Mutating an antibody Fv against a Salinivirgaceae HNH domain-containing protein

Target, an HNH domain-containing protein from Salinivirgaceae (possibly one domain of it): MNNFKCPKCDAYLNICDQIVLAAENEIGQHGLILLHQELGNYTVDFHEKFNVTQGEKLKLYCPACHKNLTSHKTDELAHIVMEDEDGTPFEIHFSKTKGEEATYKIEGKSVEYYGISHPKYLNFFNLSAIK

Starting heavy (HC) and light (LC) variable domains, each numbered sequentially: VH: QVQLQQSGAELVKPGASVKLSCKASGYDDTDSFFYWVKQRPGQGLEWIGEINFENGKTNFNEKFKSKATLTVDKSSSTAYMQLSSLTSEDSAVYYCTRGFHFAYWGQGTLVTVSA VL: DIQMTQSPASLSVSVGETVTITCRASENILFGVAWYQQKQGKSPQLLVYAAILLRDGVPSRFSGSGSGTQYSLKINSLQSEDFGSYYCQHYLFTQLTFGGGTKLEIK

Predicted starting complex, target first:
């Protein structure tokens, strides 16, 4: 089983088989979102009264330390840490936009990508990955 | 670590107003909200409202909407709550908090409304 | 608005016992529950967030559980420093509601 952590405070983000993040939508509502832990699975749970429309970019925060999780690569992506069963850490960058399926798993110079929208941000990681 | 320092105790007369402050220090890029909580002596906790210090937008518990006014000074990282038309029901400790799950609490400000 | 019903209101127990405090929400709140401890004369302190995640530095004898409308805080092997008041809180995106509190007293 993989563990997911905040890159800033190292708090674990695992809740059952999901990843918990704090979120703020464009109208200023805040709440929790629960992401599927399997990379490439874009199932998400949130309260029905948390108004998120298709194409809306969320602000995402660590639920423990409350720091912004915006990726240093681009402000369109969030950044968390994944540890595999051997304790090997990976950077996980993923789209903050509802309905945009783009995820990047990074170990050193190695990049794995997931989701139908993955080409959109590929240039932020490595010029050779564009080709 | 985020630390919240609140202004000192207030002794005020009925009908007056009071302005409480909450200064945040020791933090960097956390979420943008300051929250306020009321606790009367021997009573539980009541959420008063919140303010987004980046844009000044507020949300209130309806009970407090006409009682409390929330403002922020972004340059000093200080949130303010003004309580108006004070009555004995307003005698309480008032806390400020930060963090989505109220992770950071100030020490509280005692307000005593006495004739 | 979502109501939080916290029980029991007070509890008299001995050191070493196990305590469970419950909160029931009037509708599904999807793990949007926090638990706080408040010692006499002090500010509340966050213990549990997202219903089940322990804040760093909180002893492992504390645990949160639940889902949907039903949530609990459990204290295993109660210590003398655990006496005080405990509050649950839900957060819906424009409304925040505390439970009525549980006073935990030494027997």
């Amino acid at each position: 089983m993989n563990n997911f952590k905040c890159p800033k405070c190292d708090a674990y983000l695992n809740i059952c088989d999901q990843i918990v993040l704090a979120a703020e939508n464009e109208i200023g509502q805040h709440g929790l979102i629960l992401l599927h832990q399997e990379l490439g699975n874009y199932t998400v749970d949130f309260h029905e009264k948390f108004n998120v429309t298709q194409g809306e970019k969320l602000k995402l925060y660590c639920p423990a330390c409350h720091k912004n999780l915006t990726s240093h690569k681009t402000d369109e992506l969030a950044h968390i840490v994944m540890e595999d069963e051997d304790g090997t850490p990976f950077e996980i960058h993923f789209s903050k936009t509802k309905g945009e399926e783009a995820t990047y798993k990074i170990e050193g110079k190695s990049v794995e990508y997931y989701g139908i929208s993955h080409p959109k941000y590929l240039n932020f990681f490595n010029l050779s990955a564009i080709k | 670590q985020v630390q919240l320092q609140q202004s000192g105790a207030e002794l005020v007369k009925p009908g007056a107003s009071v302005k409480l402050s909450c200064k945040a220090s020791g933090y960097d890029d956390t979420d943008s909200f300051f929250y306020w909580v009321k606790q009367r002596p021997g009573q539980g906790l009541e959420w008063i409202g919140e303010i987004n210090f980046e844009n000044g937008k507020t949300n209130f518990n309806e009970k407090f909407k006409s009682k409390a006014t929330l403002t922020v000074d972004k340059s000093s990282s200080t949130a303010y709550m003004q309580l108006s038309s004070l009555t004995s029901e307003d005698s309480a400790v008032y806390y400020c908090t930060r963090g989505f799950h109220f992770a950071y609490w100030g020490q509280g400000t005692l307000v005593t409304v006495s004739a | 608005d979502i109501q939080m019903t916290q029980s029991p209101a007070s509890l008299s127990v001995s050191v070493g016992e196990t305590v469970t405090i419950t909160c029931r929400a009037s509708e599904n709140i999807l793990f949007g529950v926090a638990w706080y401890q408040q010692k006499q004369g002090k500010s509340p302190q966050l213990l549990v967030y997202a219903a089940i995640l322990l804040r760093d530095g909180v002893p492992s004898r504390f645990s949160g559980s639940g889902s949907g409308t039903q949530y609990s805080l459990k204290i295993n092997s109660l210590q003398s420093e655990d006496f005080g008041s405990y509050y649950c809180q839900h957060y819906l995106f424009t409304q925040l509601t505390f439970g009525g509190g549980t006073k935990l007293e030494i027997k």

All structures here were modeled rather than measured, so every effect on binding is a prediction.

1. HC D29→F with LC Y91→L was predicted to bind about the same as the starting design, which remained the baseline. HC D29, in CDR-H1, had made a backbone hydrogen bond with target N68, whereas phenylalanine found no steady partner. LC 91, in CDR-L3, gave up its packing on target L32. New packing of HC Y27 on target K8 may have offset these losses.

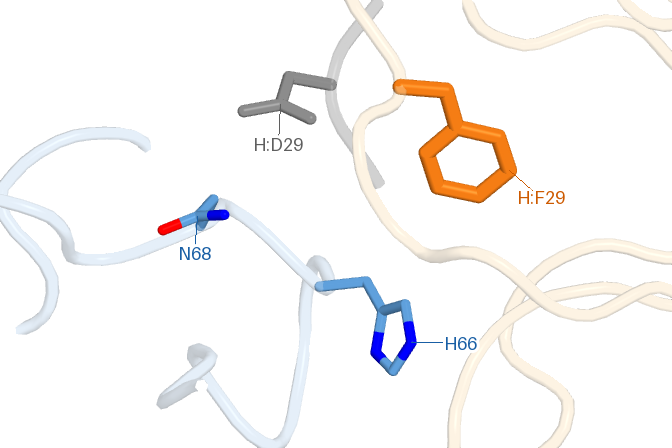
HC D29→F near target H66 and N68, with the old side chain gray, the new one orange and target residues blue. These views use one predicted model apiece and draw its polar contacts as dashes; the discussion ignores those that don't recur across predictions.

2. HC Y35→H, LC Y49→A and LC L53→D had an unfavorable predicted effect and were dropped. HC 35 nearly lost touch with target H30, as did the framework position LC 49 with target P63 and A64. LC 53 shifted from target N14 to P63. Shrinking two tyrosines probably left surface uncovered.

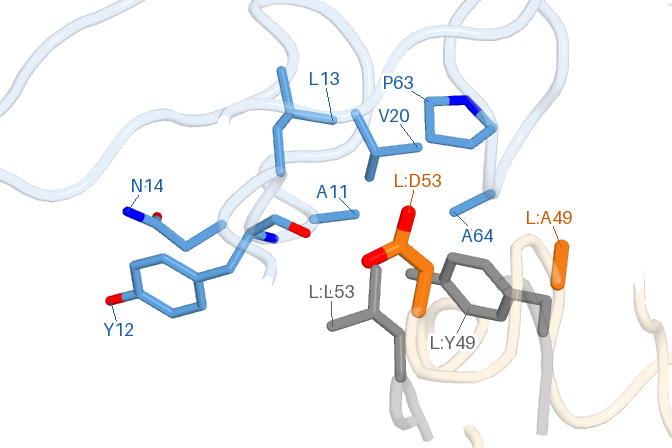
LC L53→D and Y49→A near target N14, V20, P63 and A64.

3. HC F33→H, LC L92→V and LC F93→Y gave a stronger predicted binder, which became the baseline. HC H33 kept the ring packing on target E24 and H30 and added a hydrogen bond to E24. LC Y93 stayed against target H47, K49 and F50. LC V92 and T94 gained backbone hydrogen bonds with target L32 and H30, respectively, suggesting that the smaller valine let CDR-L3 settle along that strand.

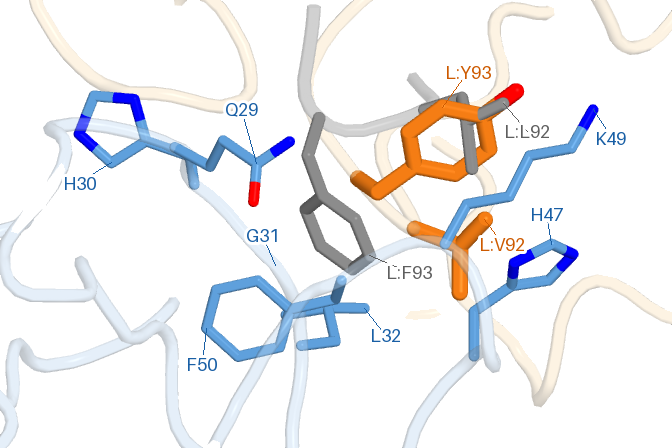
LC F93→Y and L92→V near target H30, L32, H47, K49 and F50.

4. HC D29→F, LC F31→G and LC V92→D were expected to weaken binding greatly and were discarded. HC 29 lost its salt bridge to target K8 and its backbone bond with N68. Glycine at LC 31 removed the packing on target I15, and aspartate at LC 92 no longer rested on target H47. Since HC D29→F had been tolerated in variant 1, the loss of nonpolar LC contacts seemed the likelier cause.

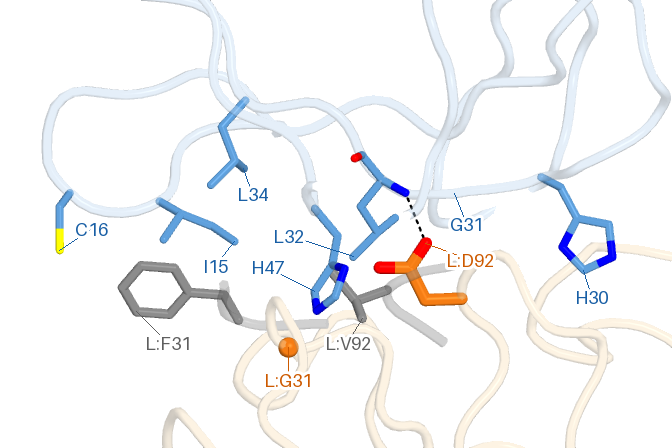
LC V92→D and F31→G near target I15, L32 and H47.

5. The variant with HC Y27→W and HC E50→Q bound more weakly in the prediction and was set aside. Tryptophan did not keep the tyrosine's contact with target K67. Glutamine at HC 50, in CDR-H2, lost the hydrogen bond to target H30, perhaps because an amide is a poorer acceptor than a carboxylate. HC H33 also lost its bond to target E24.

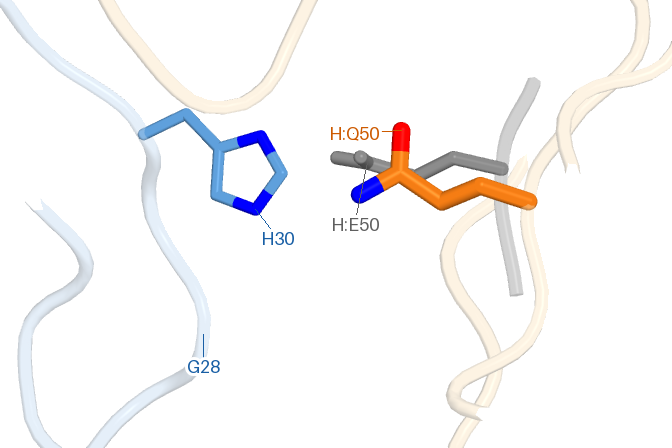
HC E50→Q near target G28 and H30.

6. For HC K57→Y with HC A103→D, the computed effect was favorable, and both were carried forward. The CDR-H2 lysine had only grazed target E26, but tyrosine lay against G28 and Q29. Glycine leaves the backbone exposed, which plausibly suited a flat ring. HC D103, in CDR-H3, reached target H66, where alanine had made no lasting contact. Either mutation could have supplied the gain.

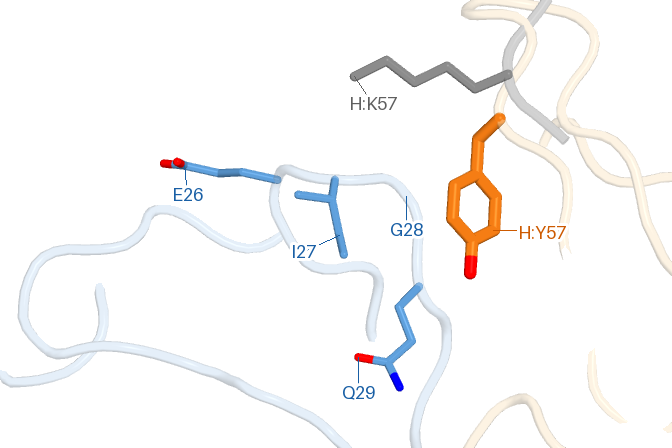
HC K57→Y near target E26, I27, G28 and Q29.

7. HC N52→H, LC V92→L and LC T94→R produced a much weaker predicted binder, and the baseline stood. HC H52 gained a hydrogen bond to target E24, but LC 92 lost its backbone bond with target L32, and LC 94 lost its bonds to the backbone of target H30. The larger side chains may have displaced CDR-L3 from the strand.

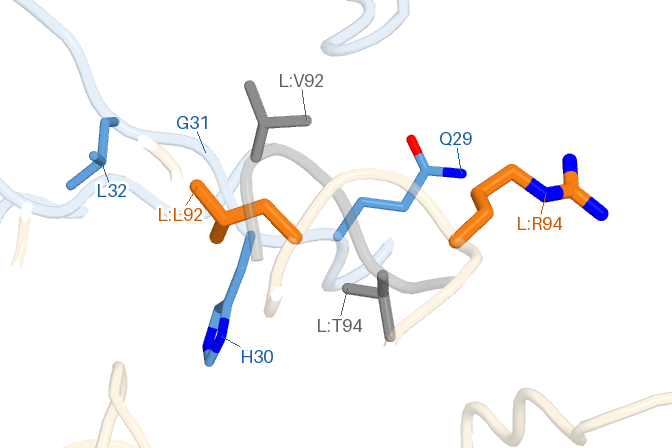
LC V92→L and T94→R near target Q29, H30, G31 and L32, with the old binder laid onto the new pose.

8. HC D29→L, LC Y49→M and LC Y93→L were expected to make binding much weaker and were not kept. HC 29 lost its links to target K8 and N68, while LC M49 still covered target P63 and A64. LC L93 touched only target K49, where tyrosine had also spanned H47 and F50. Leucine was probably a poor substitute for a ring among those aromatic neighbors.

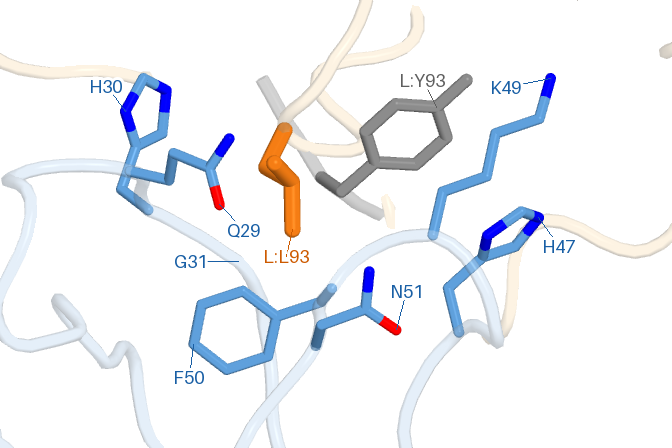
LC Y93→L near target H47, K49 and F50.

9. With HC Y35→H, HC Y57→D and LC Y93→D, predicted binding fell below the baseline, which was retained. HC 35 lost its hydrogen bond to target H30, and HC 57 left target G28 and Q29. LC D93 traded broad packing for a salt bridge to target K49. That charge pair apparently could not make up for three missing tyrosines.

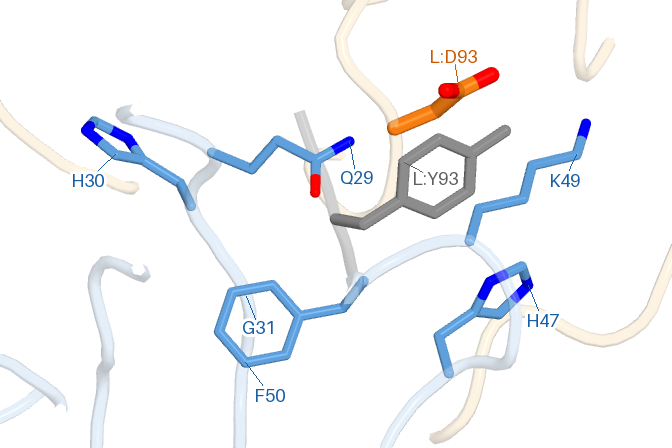
LC Y93→D near target H47, K49 and F50.

10. HC H33→L with HC H101→F had essentially no predicted effect, so neither was adopted. Leucine still packed on target H30 but could not form the histidine's hydrogen bonds to it or to the G28 backbone. HC 101, in CDR-H3, exchanged a hydrogen bond to the backbone of target P63, and packing on P63 and H66, for packing on L32. Gains and losses may have canceled.

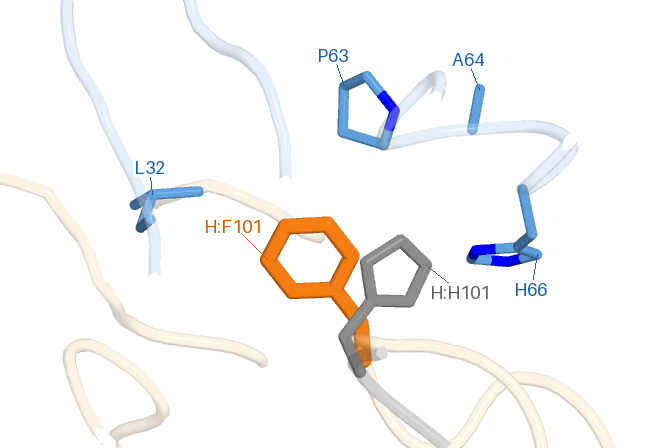
HC H101→F near target L32, P63 and H66.

11. HC D31→K, LC E27→T and LC L53→F gave a variant modeled as neither stronger nor weaker, leaving the baseline unchanged. HC 31 lost its contacts with target H30, Y61 and H66, and LC 27 lost its hydrogen bond to target H47. LC F53, in CDR-L2, gained packing on target Y12. The contacts did not clearly explain why so many losses were tolerated.

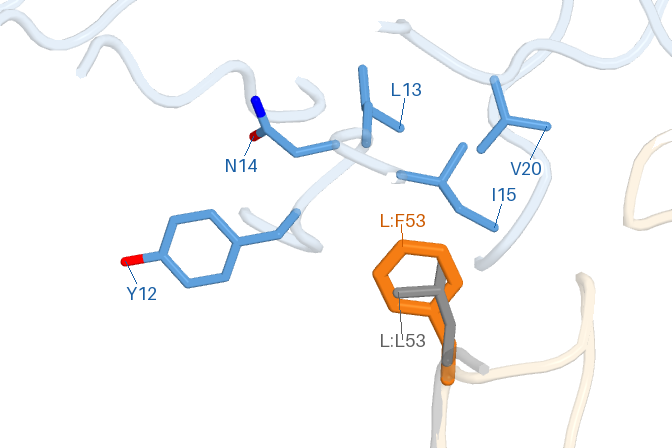
LC L53→F near target Y12, N14 and V20.

12. HC D28→P, HC Y35→F and LC E27→K were expected to weaken binding and were dropped. Proline preserved the backbone bond to target K67. HC F35 packed on target H30 but lacked the hydroxyl to hydrogen-bond with it, and LC K27 lost contact with target H47. All three variants that replaced HC Y35 fared worse, hinting that both its reach and its hydroxyl mattered, though each carried other mutations.

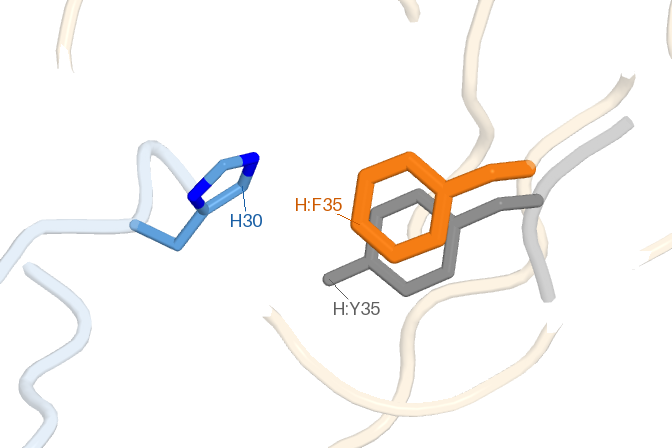
HC Y35→F near target H30.

13. The variant carrying HC F100→S, LC L30→S and LC V92→A bound more weakly in the model and was not kept. HC F100 had covered target A22, H30 and G31, and LC L30 had rested on target F46. The serines made only glancing contacts. LC A92 retained valine's contacts with target L32 and H47, so the loss probably came from the two large nonpolar side chains.

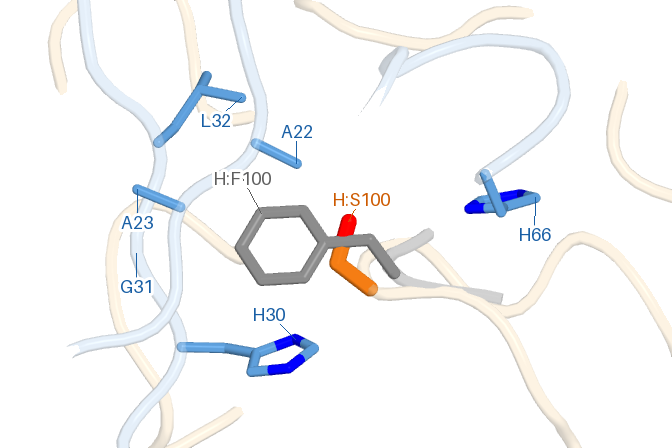
HC F100→S near target A22, H30, G31 and H66.

14. HC H101→F, LC Y91→N and LC T94→D had a favorable predicted effect and formed the new baseline. HC F101 lost the histidine's hydrogen bond but packed on target L32 and P63. LC N91 withdrew from target L32, possibly making room for that ring. LC D94 traded its bonds to the backbone of target H30 for a salt bridge with K49. HC H101→F had brought no net gain in variant 10, so the accompanying mutations probably mattered.

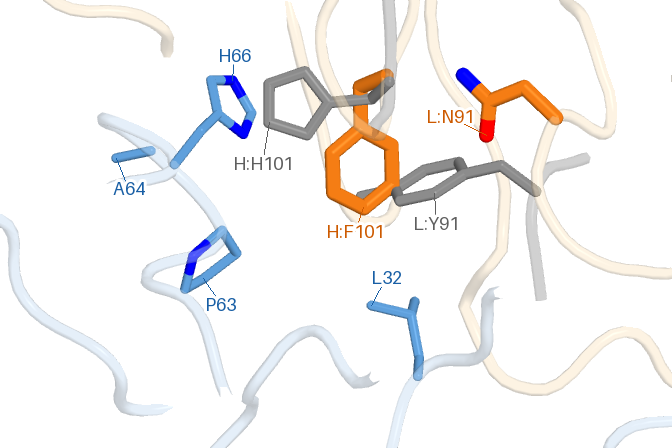
HC H101→F and LC Y91→N near target L32, P63 and H66.

15. HC D28→N with HC D29→N gave a variant predicted to bind about as well as the baseline, which stayed in place. The backbone hydrogen bonds to target K67 and N68 both survived, suggesting that they did not depend on either negative charge.

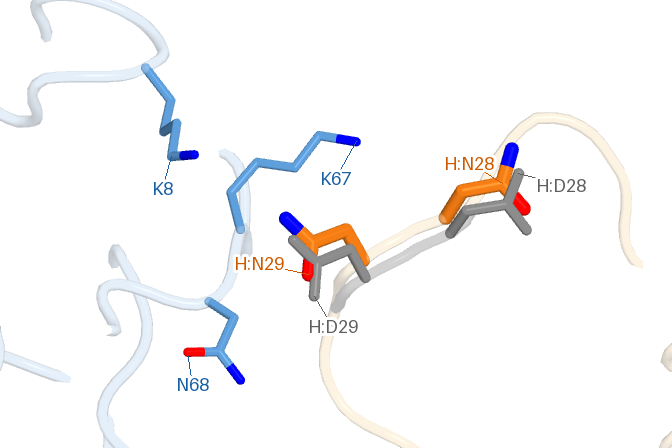
HC D28→N and D29→N near target K8, K67 and N68.

Variant 14 was the best design overall and was predicted to bind far better than the start, with a confidently modeled interface. It carried HC F33→H, K57→Y, H101→F and A103→D, together with LC Y91→N, L92→V, F93→Y and T94→D.

Final sequences: VH: QVQLQQSGAELVKPGASVKLSCKASGYDDTDSHFYWVKQRPGQGLEWIGEINFENGYTNFNEKFKSKATLTVDKSSSTAYMQLSSLTSEDSAVYYCTRGFFFDYWGQGTLVTVSA VL: DIQMTQSPASLSVSVGETVTITCRASENILFGVAWYQQKQGKSPQLLVYAAILLRDGVPSRFSGSGSGTQYSLKINSLQSEDFGSYYCQHNVYDQLTFGGGTKLEIK

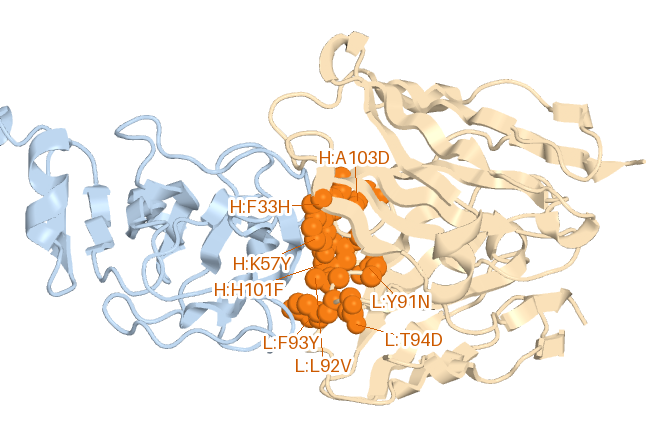
The final complex, with the target pale blue, the binder pale orange and side chains that differ from the start as orange spheres.

Because mutations were always made in groups, the preferences at single positions remained inferences. Around target G28 to L32, the predictions favored aromatic cover with polar groups placed to hydrogen-bond: histidine at HC 33, tyrosine at HC 35 and 57, and phenylalanine at HC 100 and 101. They also favored keeping glutamate at HC 50.

In CDR-L3, they favored a compact nonpolar residue at LC 92, an aromatic ring at LC 93 against target H47 and F50, and aspartate at LC 94 facing target K49. At the edges, they favored large hydrophobic side chains at LC 30, 31 and 49, covering target F46, I15 and P63, respectively, and aspartate at HC 103 beside target H66. HC 28 and 29 worked through their backbones and tolerated asparagine.

The predictions argued against shrinking the main packing residues, placing leucine or aspartate at LC 92, placing arginine at LC 94, or giving up the LC 93 ring for a salt bridge.